Scientist: What surface does this nanobody cover on its target, a bacterial DUF4351 domain-containing protein?

The target sequence is: MPYLSTIERMAIKRGFEKGRSEGRSEGRSEGQALGQAELLARILRRRFGELPAWAERRLAQATSVQLEGWTDRVLDAATLEAVFD

The starting nanobody is: QVQLVESGGGVVQTGDSLMLSCTVSGHTLSDIVMGWFRQTPRKQREFVAAIALLAGRAIYGNSVKGRFTVSRDNAKNMVYLRMNSLKPEDTAVYFCAVNRYFSGSYRSPDGYDYWGQGTQVTVSS

The two are predicted to dock like this:
């Protein structure tokens, strides 16, 4: 099974936490969410294969809080659906 | 090595719609965010829109929000900019660009590593 390495897992978490602390302006927050959503999508694809339309729609519209919560689950969830619960 | 070619520019009237295309070629999946910028003479490049290729998430410049839509077709290696309700102030050379790294501002030209040569859009009164 294609698992993310421990180094990749920690790098993703650190990048997301840094983005939260720095992105207070609306424009910076939107840009940081853009990058965070793309990185999460990359991890999801590695774990679960090609993303279905519903997952893309979720990522495209997510709040920063949702992205953070899904990122916390992406490494341990058993299924794609469980990441987004 | 990433190469970008814009197409679809031209002369249109105020209120018209136009769709620009950006053909993307390269060797890696490190192409994470694609941006559209525009430039008029004597001005720096202005951010228009950006899209994350896997997530499909987009952001827009304030002057085009609600009028422009960025999209992609990953199977064809294409990114599009659909421009509705065009105004004379939208007249510019439009560039597509790639930001390959999870760093920097996606709204700034400095975050983008590869650029197309641009396509002219002219909106007549």
């Amino acid at each position: 099974m294609p698992y993310l390495s421990t180094i990749e897992r920690m790098a993703i978490k650190r990048g997301f936490e840094k983005g939260r602390s720095e992105g207070r302006s609306e424009g910076r927050s939107e840009g940081q969410a853009l990058g965070q959503a793309e990185l999460l999508a990359r991890i999801l694809r590695r774990r679960f294969g090609e993303l279905p339309a519903w997952a893309e729609r979720r990522l495209a519209q997510a709040t920063s809080v949702q992205l953070e919560g899904w990122t916390d689950r992406v490494l341990d969830a058993a299924t794609l659906e469980a990441v987004f619960d | 090595q990433v190469q970008l070619v814009e197409s679809g520019g031209g002369v249109v009237q105020t209120g018209d719609s136009l769709m620009l295309s950006c053909t993307v070629s390269g060797h890696t999946l490190s192409d994470i965010v694609m941006g559209w910028f525009r430039q008029t003479p004597r001005k720096q490049r202005e951010f228009v829109a950006a899209i994350a290729l896997l997530a499909g998430r987009a952001i827009y410049g304030n002057s085009v929000k609600g009028r422009f839509t960025v999209s992609r077709d990953n199977a064809k290696n294409m990114v599009y900019l659909r421009m509705n309700s065009l105004k004379p102030e939208d007249t510019a050379v439009y560039f597509c660009a790639v930001n390959r790294y999870f760093s920097g501002s996606y709204r700034s030209p400095d975050g983008y590593d590869y650029w197309g040569q641009g396509t002219q859009v002219t909106v007549s009164s």

Colleague: It covers a mostly helical patch, where target L34, A37, A41 and L59 offer nonpolar surface among the charged E30, E38 and R42. Numbering runs sequentially along each chain, without an antibody scheme. All structures and outcomes here are computed, and none is confirmed by experiment.

Scientist: What does A55G do in the binder's CDR2 loop?

Colleague: It is disfavored by the calculation. Alanine rests against target A37 and L59, and its backbone hydrogen-bonds to target E38. With glycine, no reliable pose emerges, perhaps because losing the methyl group removes packing and loosens the loop.

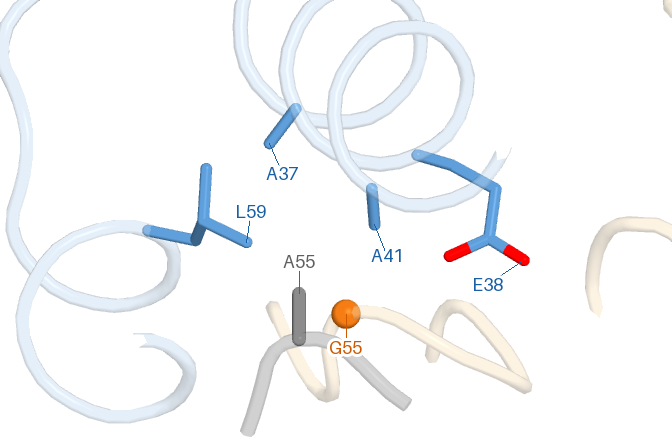
A55G is shown near target A37, E38 and L59, with the old side chain gray, the new orange and target residues blue. Only one of the repeated predictions is pictured each time, with dashes for its possible hydrogen bonds; some don't hold up in repeat predictions, and the text doesn't count them.

Scientist: And I51L, in the same loop?

Colleague: The calculation is about neutral, so the starting design stays. Both isomers only graze target L34, which may explain the indifference.

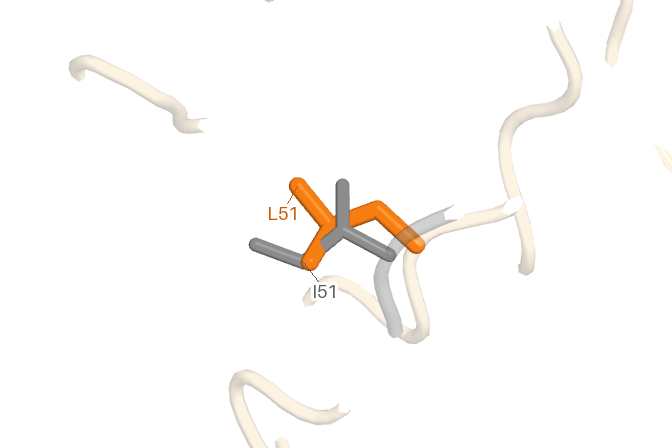
I51L is shown with no target residue close enough to draw.

Scientist: How does R57V fare, also in CDR2?

Colleague: The calculation disfavors it. Arginine lies against target A33, L34 and A60 and hydrogen-bonds to the target backbone at L59, A60 and A62. The mutant cannot be placed with confidence, plausibly because valine lacks both that reach and those donors.

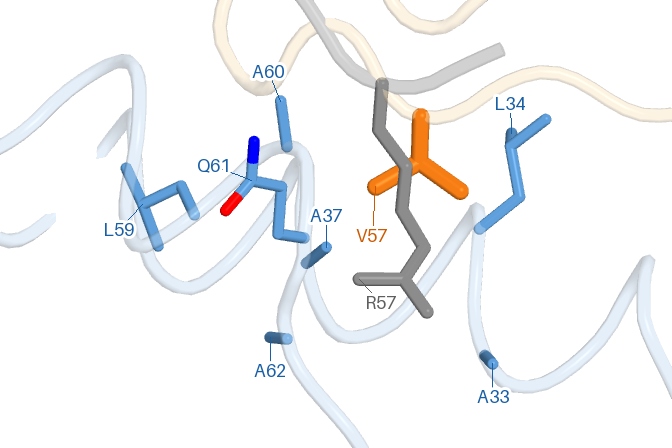
R57V is shown with target A33, L34, L59, A60 and A62.

Scientist: What about R57E?

Colleague: That is strongly disfavored, and its pose is uncertain. Glutamate cannot donate arginine's hydrogen bonds, and its negative charge probably sits poorly beside the target's backbone carbonyl oxygens.

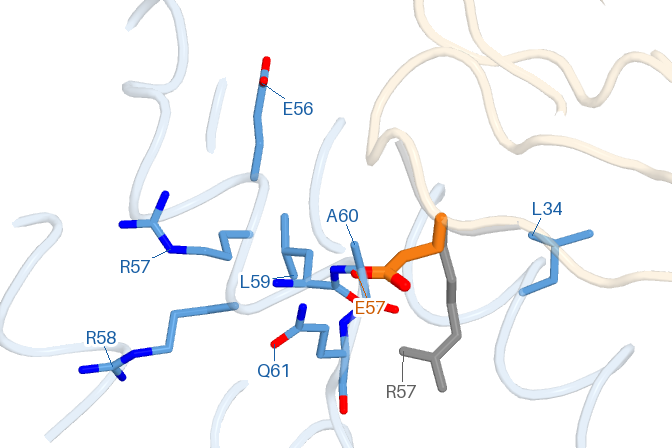
R57E is laid onto the earlier design's pose, near target L34, L59 and A60.

Scientist: Suppose CDR2 and CDR3 change together, as A55Y+Y106K?

Colleague: The pair is heavily disfavored, with no dependable pose. Binder Y106 originally covers target G31, L34 and G35, where glycines leave room for a flat ring. Lysine may suit that patch poorly, or tyrosine may crowd alanine's place by target A37 and L59; the effects cannot be separated.

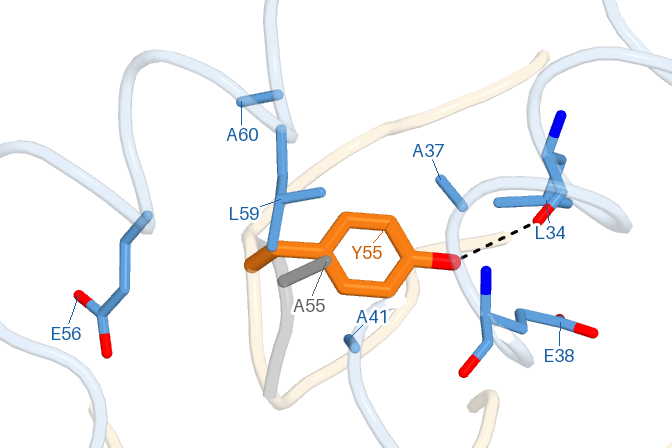
A55Y is shown among target A37, E38, A41 and L59.

Scientist: What comes of L53Y in CDR2?

Colleague: It is neither favored nor disfavored, and is not kept. Either residue hydrogen-bonds to target E38 through its backbone, so the side chain seems to matter little here. Binder D31 gains contact with target R42, without evident benefit.

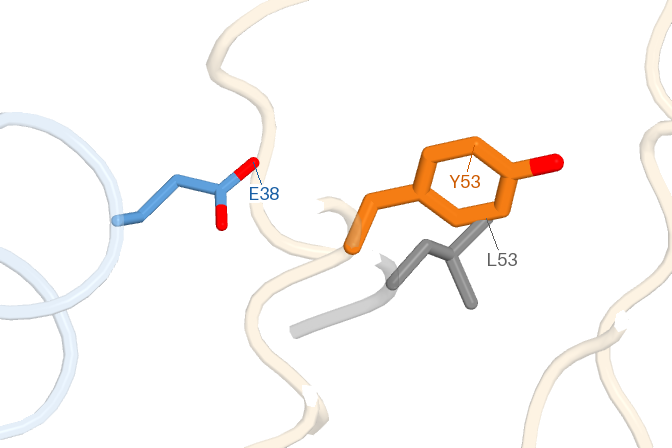
L53Y is shown beside target E38.

Scientist: And I59K+Y106L, spanning CDR2 and CDR3?

Colleague: This mutant is strongly disfavored by the calculation and has no trustworthy placement. Binder I59 had leaned on target E30 and L34. Lysine could pair with the glutamate but may cover the leucine poorly, while leucine at 106 lacks a flat face for target G31 and G35. Either change could be responsible.

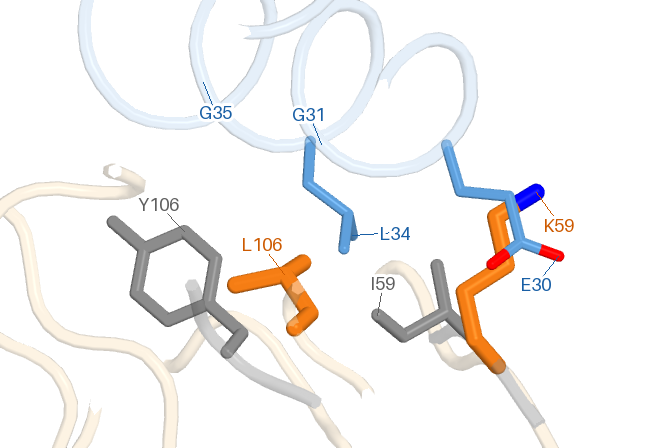
I59K+Y106L is shown with target E30, G31, L34 and G35.

Scientist: How about R57D?

Colleague: The calculation disfavors it sharply, leaving the pose unresolved. Like valine and glutamate, aspartate has no side-chain donors for the target backbone at L59, A60 and A62. Both acids fare worse than valine, suggesting an added cost for negative charge.

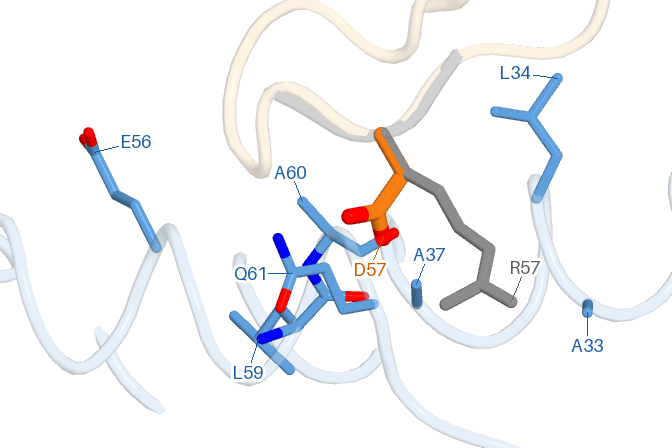
R57D is laid onto the earlier design's pose, near target A33, L59 and A60.

Scientist: What does A55L do?

Colleague: It is favored by the calculation and becomes the best design so far. Leucine keeps alanine's contacts and also reaches target A41 and E56. Nearby, binder L54 picks up target R45, and binder R57 picks up target A37. A medium nonpolar side chain seems to fill space that alanine and glycine leave empty.

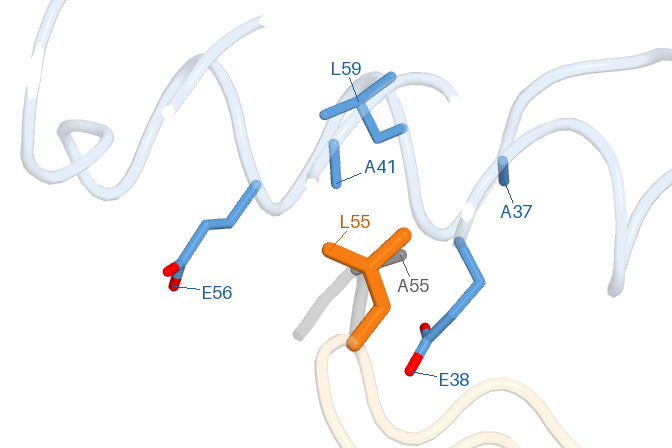
A55L is shown with target A37, E38, A41, E56 and L59.

Scientist: On that background, what about V33L+L54Y, in CDR1 and CDR2?

Colleague: The pair is strongly favored, and both changes join A55L in the best design so far. Position 33 touches target L34 before and after. Tyrosine at 54 keeps leucine's packing against target A41 and R45, gives up the backbone hydrogen bond to target E38, and both touches and hydrogen-bonds to target E56. Binder F102 trades target L39 for L34. The ring and its hydroxyl offer a plausible explanation, but neither change is tested alone.

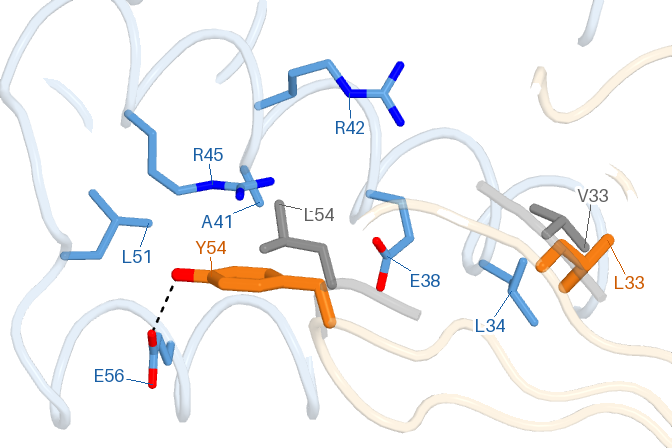
V33L+L54Y is shown with target L34, A41, R45 and E56.

Scientist: How does L53K+Y54H compare, within CDR2?

Colleague: It is disfavored by a wide margin. Binder L53 only brushes target E38, and lysine finds no lasting contact. Histidine hydrogen-bonds to target R45 and E56 but loses tyrosine's packing, so polar bonds alone may not suffice. Binder R107 also approaches the like-charged target R28, further clouding the cause.

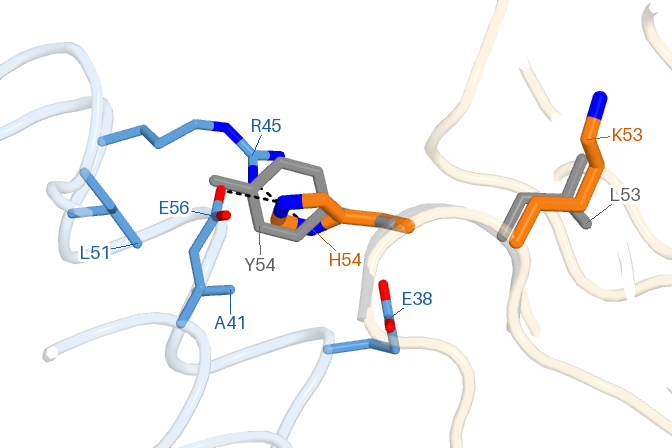
L53K+Y54H is shown near target E38, R45 and E56.

Scientist: And L55A+R57F, in that loop too?

Colleague: The calculation strongly disfavors them and gives no reliable pose. Alanine presumably surrenders leucine's reach to target A41 and E56, while phenylalanine cannot reproduce arginine's hydrogen bonds to the target backbone. Both losses fit the earlier single changes, though their shares are unknown.

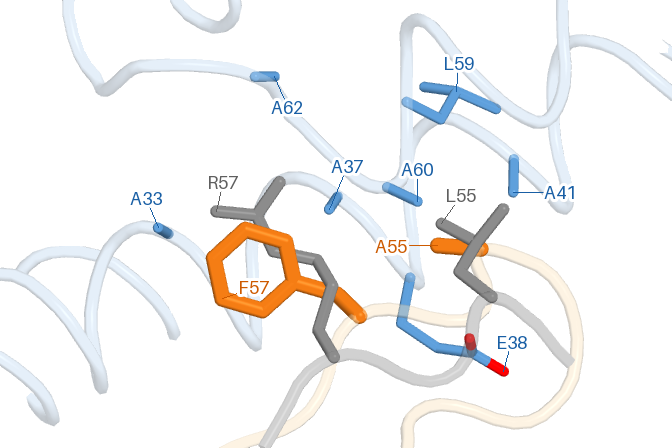
L55A+R57F is shown with target A37, A41, L59, A60 and A62.

Scientist: What happens with Y54F+Y106G?

Colleague: That mutant is heavily disfavored. Phenylalanine still lies against target A41 and R45 and adds target L51 and a backbone bond to E38, but loses the bond to target E56. Glycine abandons the patch at target G31, L34 and G35. Binder D31 also loses its salt bridge to target R45. With a whole ring removed at 106, the missing hydroxyl at 54 cannot be singled out.

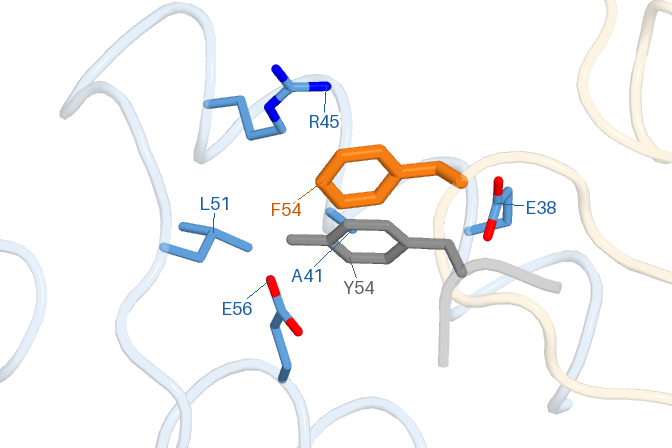
Y54F is shown with target A41, R45, L51 and E56.

Scientist: What of Y54L+A58M, both in CDR2?

Colleague: It is strongly disfavored, and the pose shifts. Leucine only skims target A41, R45 and E56, where tyrosine sat closely, while position 58 hardly reaches target L34 either way. Since binder L33 remains, this hints that Y54 matters, although methionine could contribute to the shift.

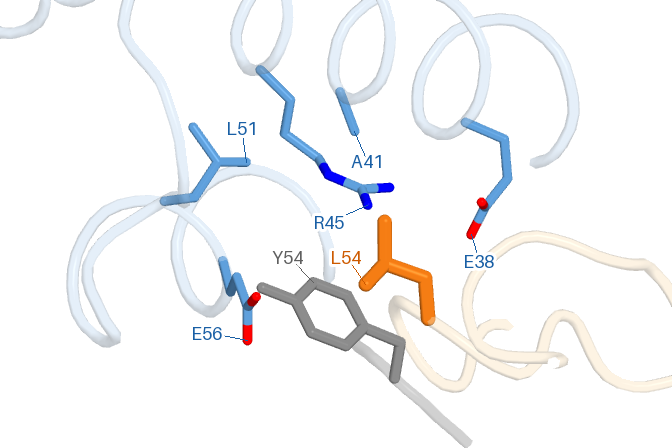
Y54L is shown near target E38, A41, R45 and E56.

Scientist: And Y54E by itself?

Colleague: The calculation disfavors it greatly. Glutamate forms a salt bridge with target R45, but loses the ring's packing and sits near the negative target E38 and E56. Repulsion and lost packing probably outweigh the new charge pair.

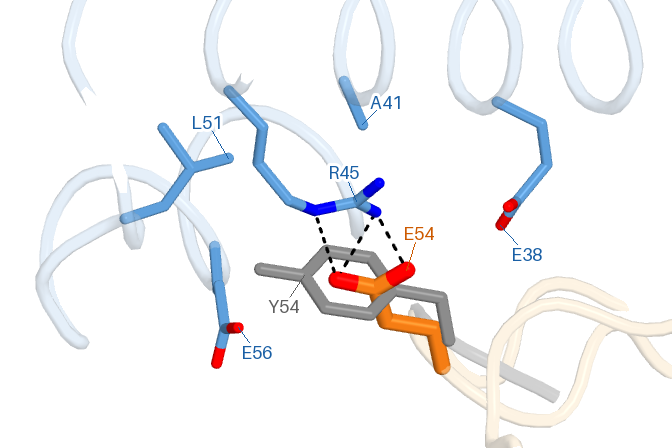
Y54E is shown among target E38, R45 and E56.

Scientist: How does A52Y+G104Y fare, in CDR2 and CDR3?

Colleague: It is sharply disfavored by the calculation. Tyrosine at 52 keeps alanine's contacts with target L34 and E38 and adds target G35. Position 104, previously without a steady partner, reaches target G19, G35 and Q36. But the pose moves, binder L33 leaves target L34, and binder D31 loses its salt bridge. Bulk from either ring may displace the binder despite the added contacts.

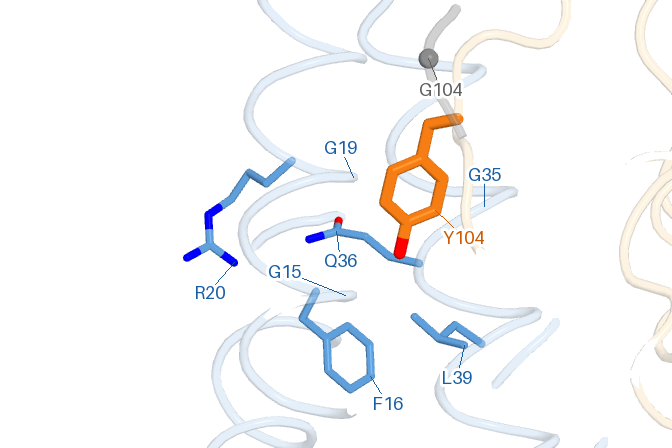
G104Y is shown with the old binder laid onto the new pose, near target G19, G35 and Q36.

Scientist: Which design comes out best overall?

Colleague: The one carrying V33L+L54Y+A55L, which is strongly favored over the start and has a confidently predicted interface.

Its sequence is: QVQLVESGGGVVQTGDSLMLSCTVSGHTLSDILMGWFRQTPRKQREFVAAIALYLGRAIYGNSVKGRFTVSRDNAKNMVYLRMNSLKPEDTAVYFCAVNRYFSGSYRSPDGYDYWGQGTQVTVSS

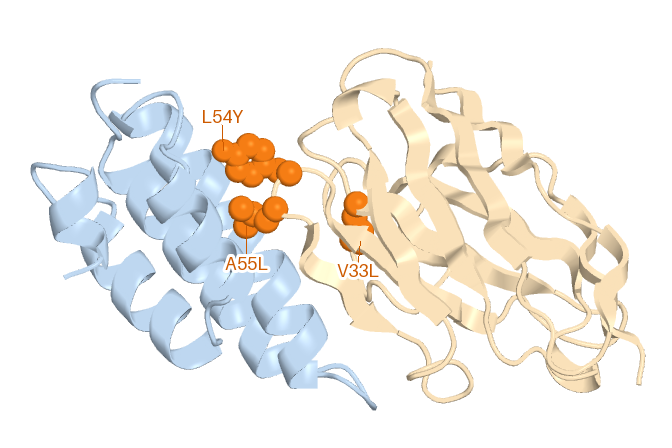
The whole final complex shows the target in pale blue and the binder in pale orange, with the V33L, L54Y and A55L side chains as orange spheres.

Scientist: So what does this target want from a binder?

Colleague: The predictions favor an interface centred on CDR2. At binder 54 they favor tyrosine, which combines packing against target A41 and R45 with a hydrogen bond to target E56. At 55 they favor leucine, filling the space by target A37, A41 and L59. At 57 they favor arginine, long enough to donate hydrogen bonds to the target backbone.

Around that core, binder L33, A52, I59, F102 and Y106 enclose target L34, while binder K65 and R107 pair with target E30, and binder D31 with target R45. Their individual importance is less certain, since none is changed alone.

The predictions argue against acids at 54 or 57, valine at 57 and glycine at 55. More tentatively, from paired changes, they discourage removing the ring at 106, putting a charge at 59, or adding bulk at 52 and 104 together.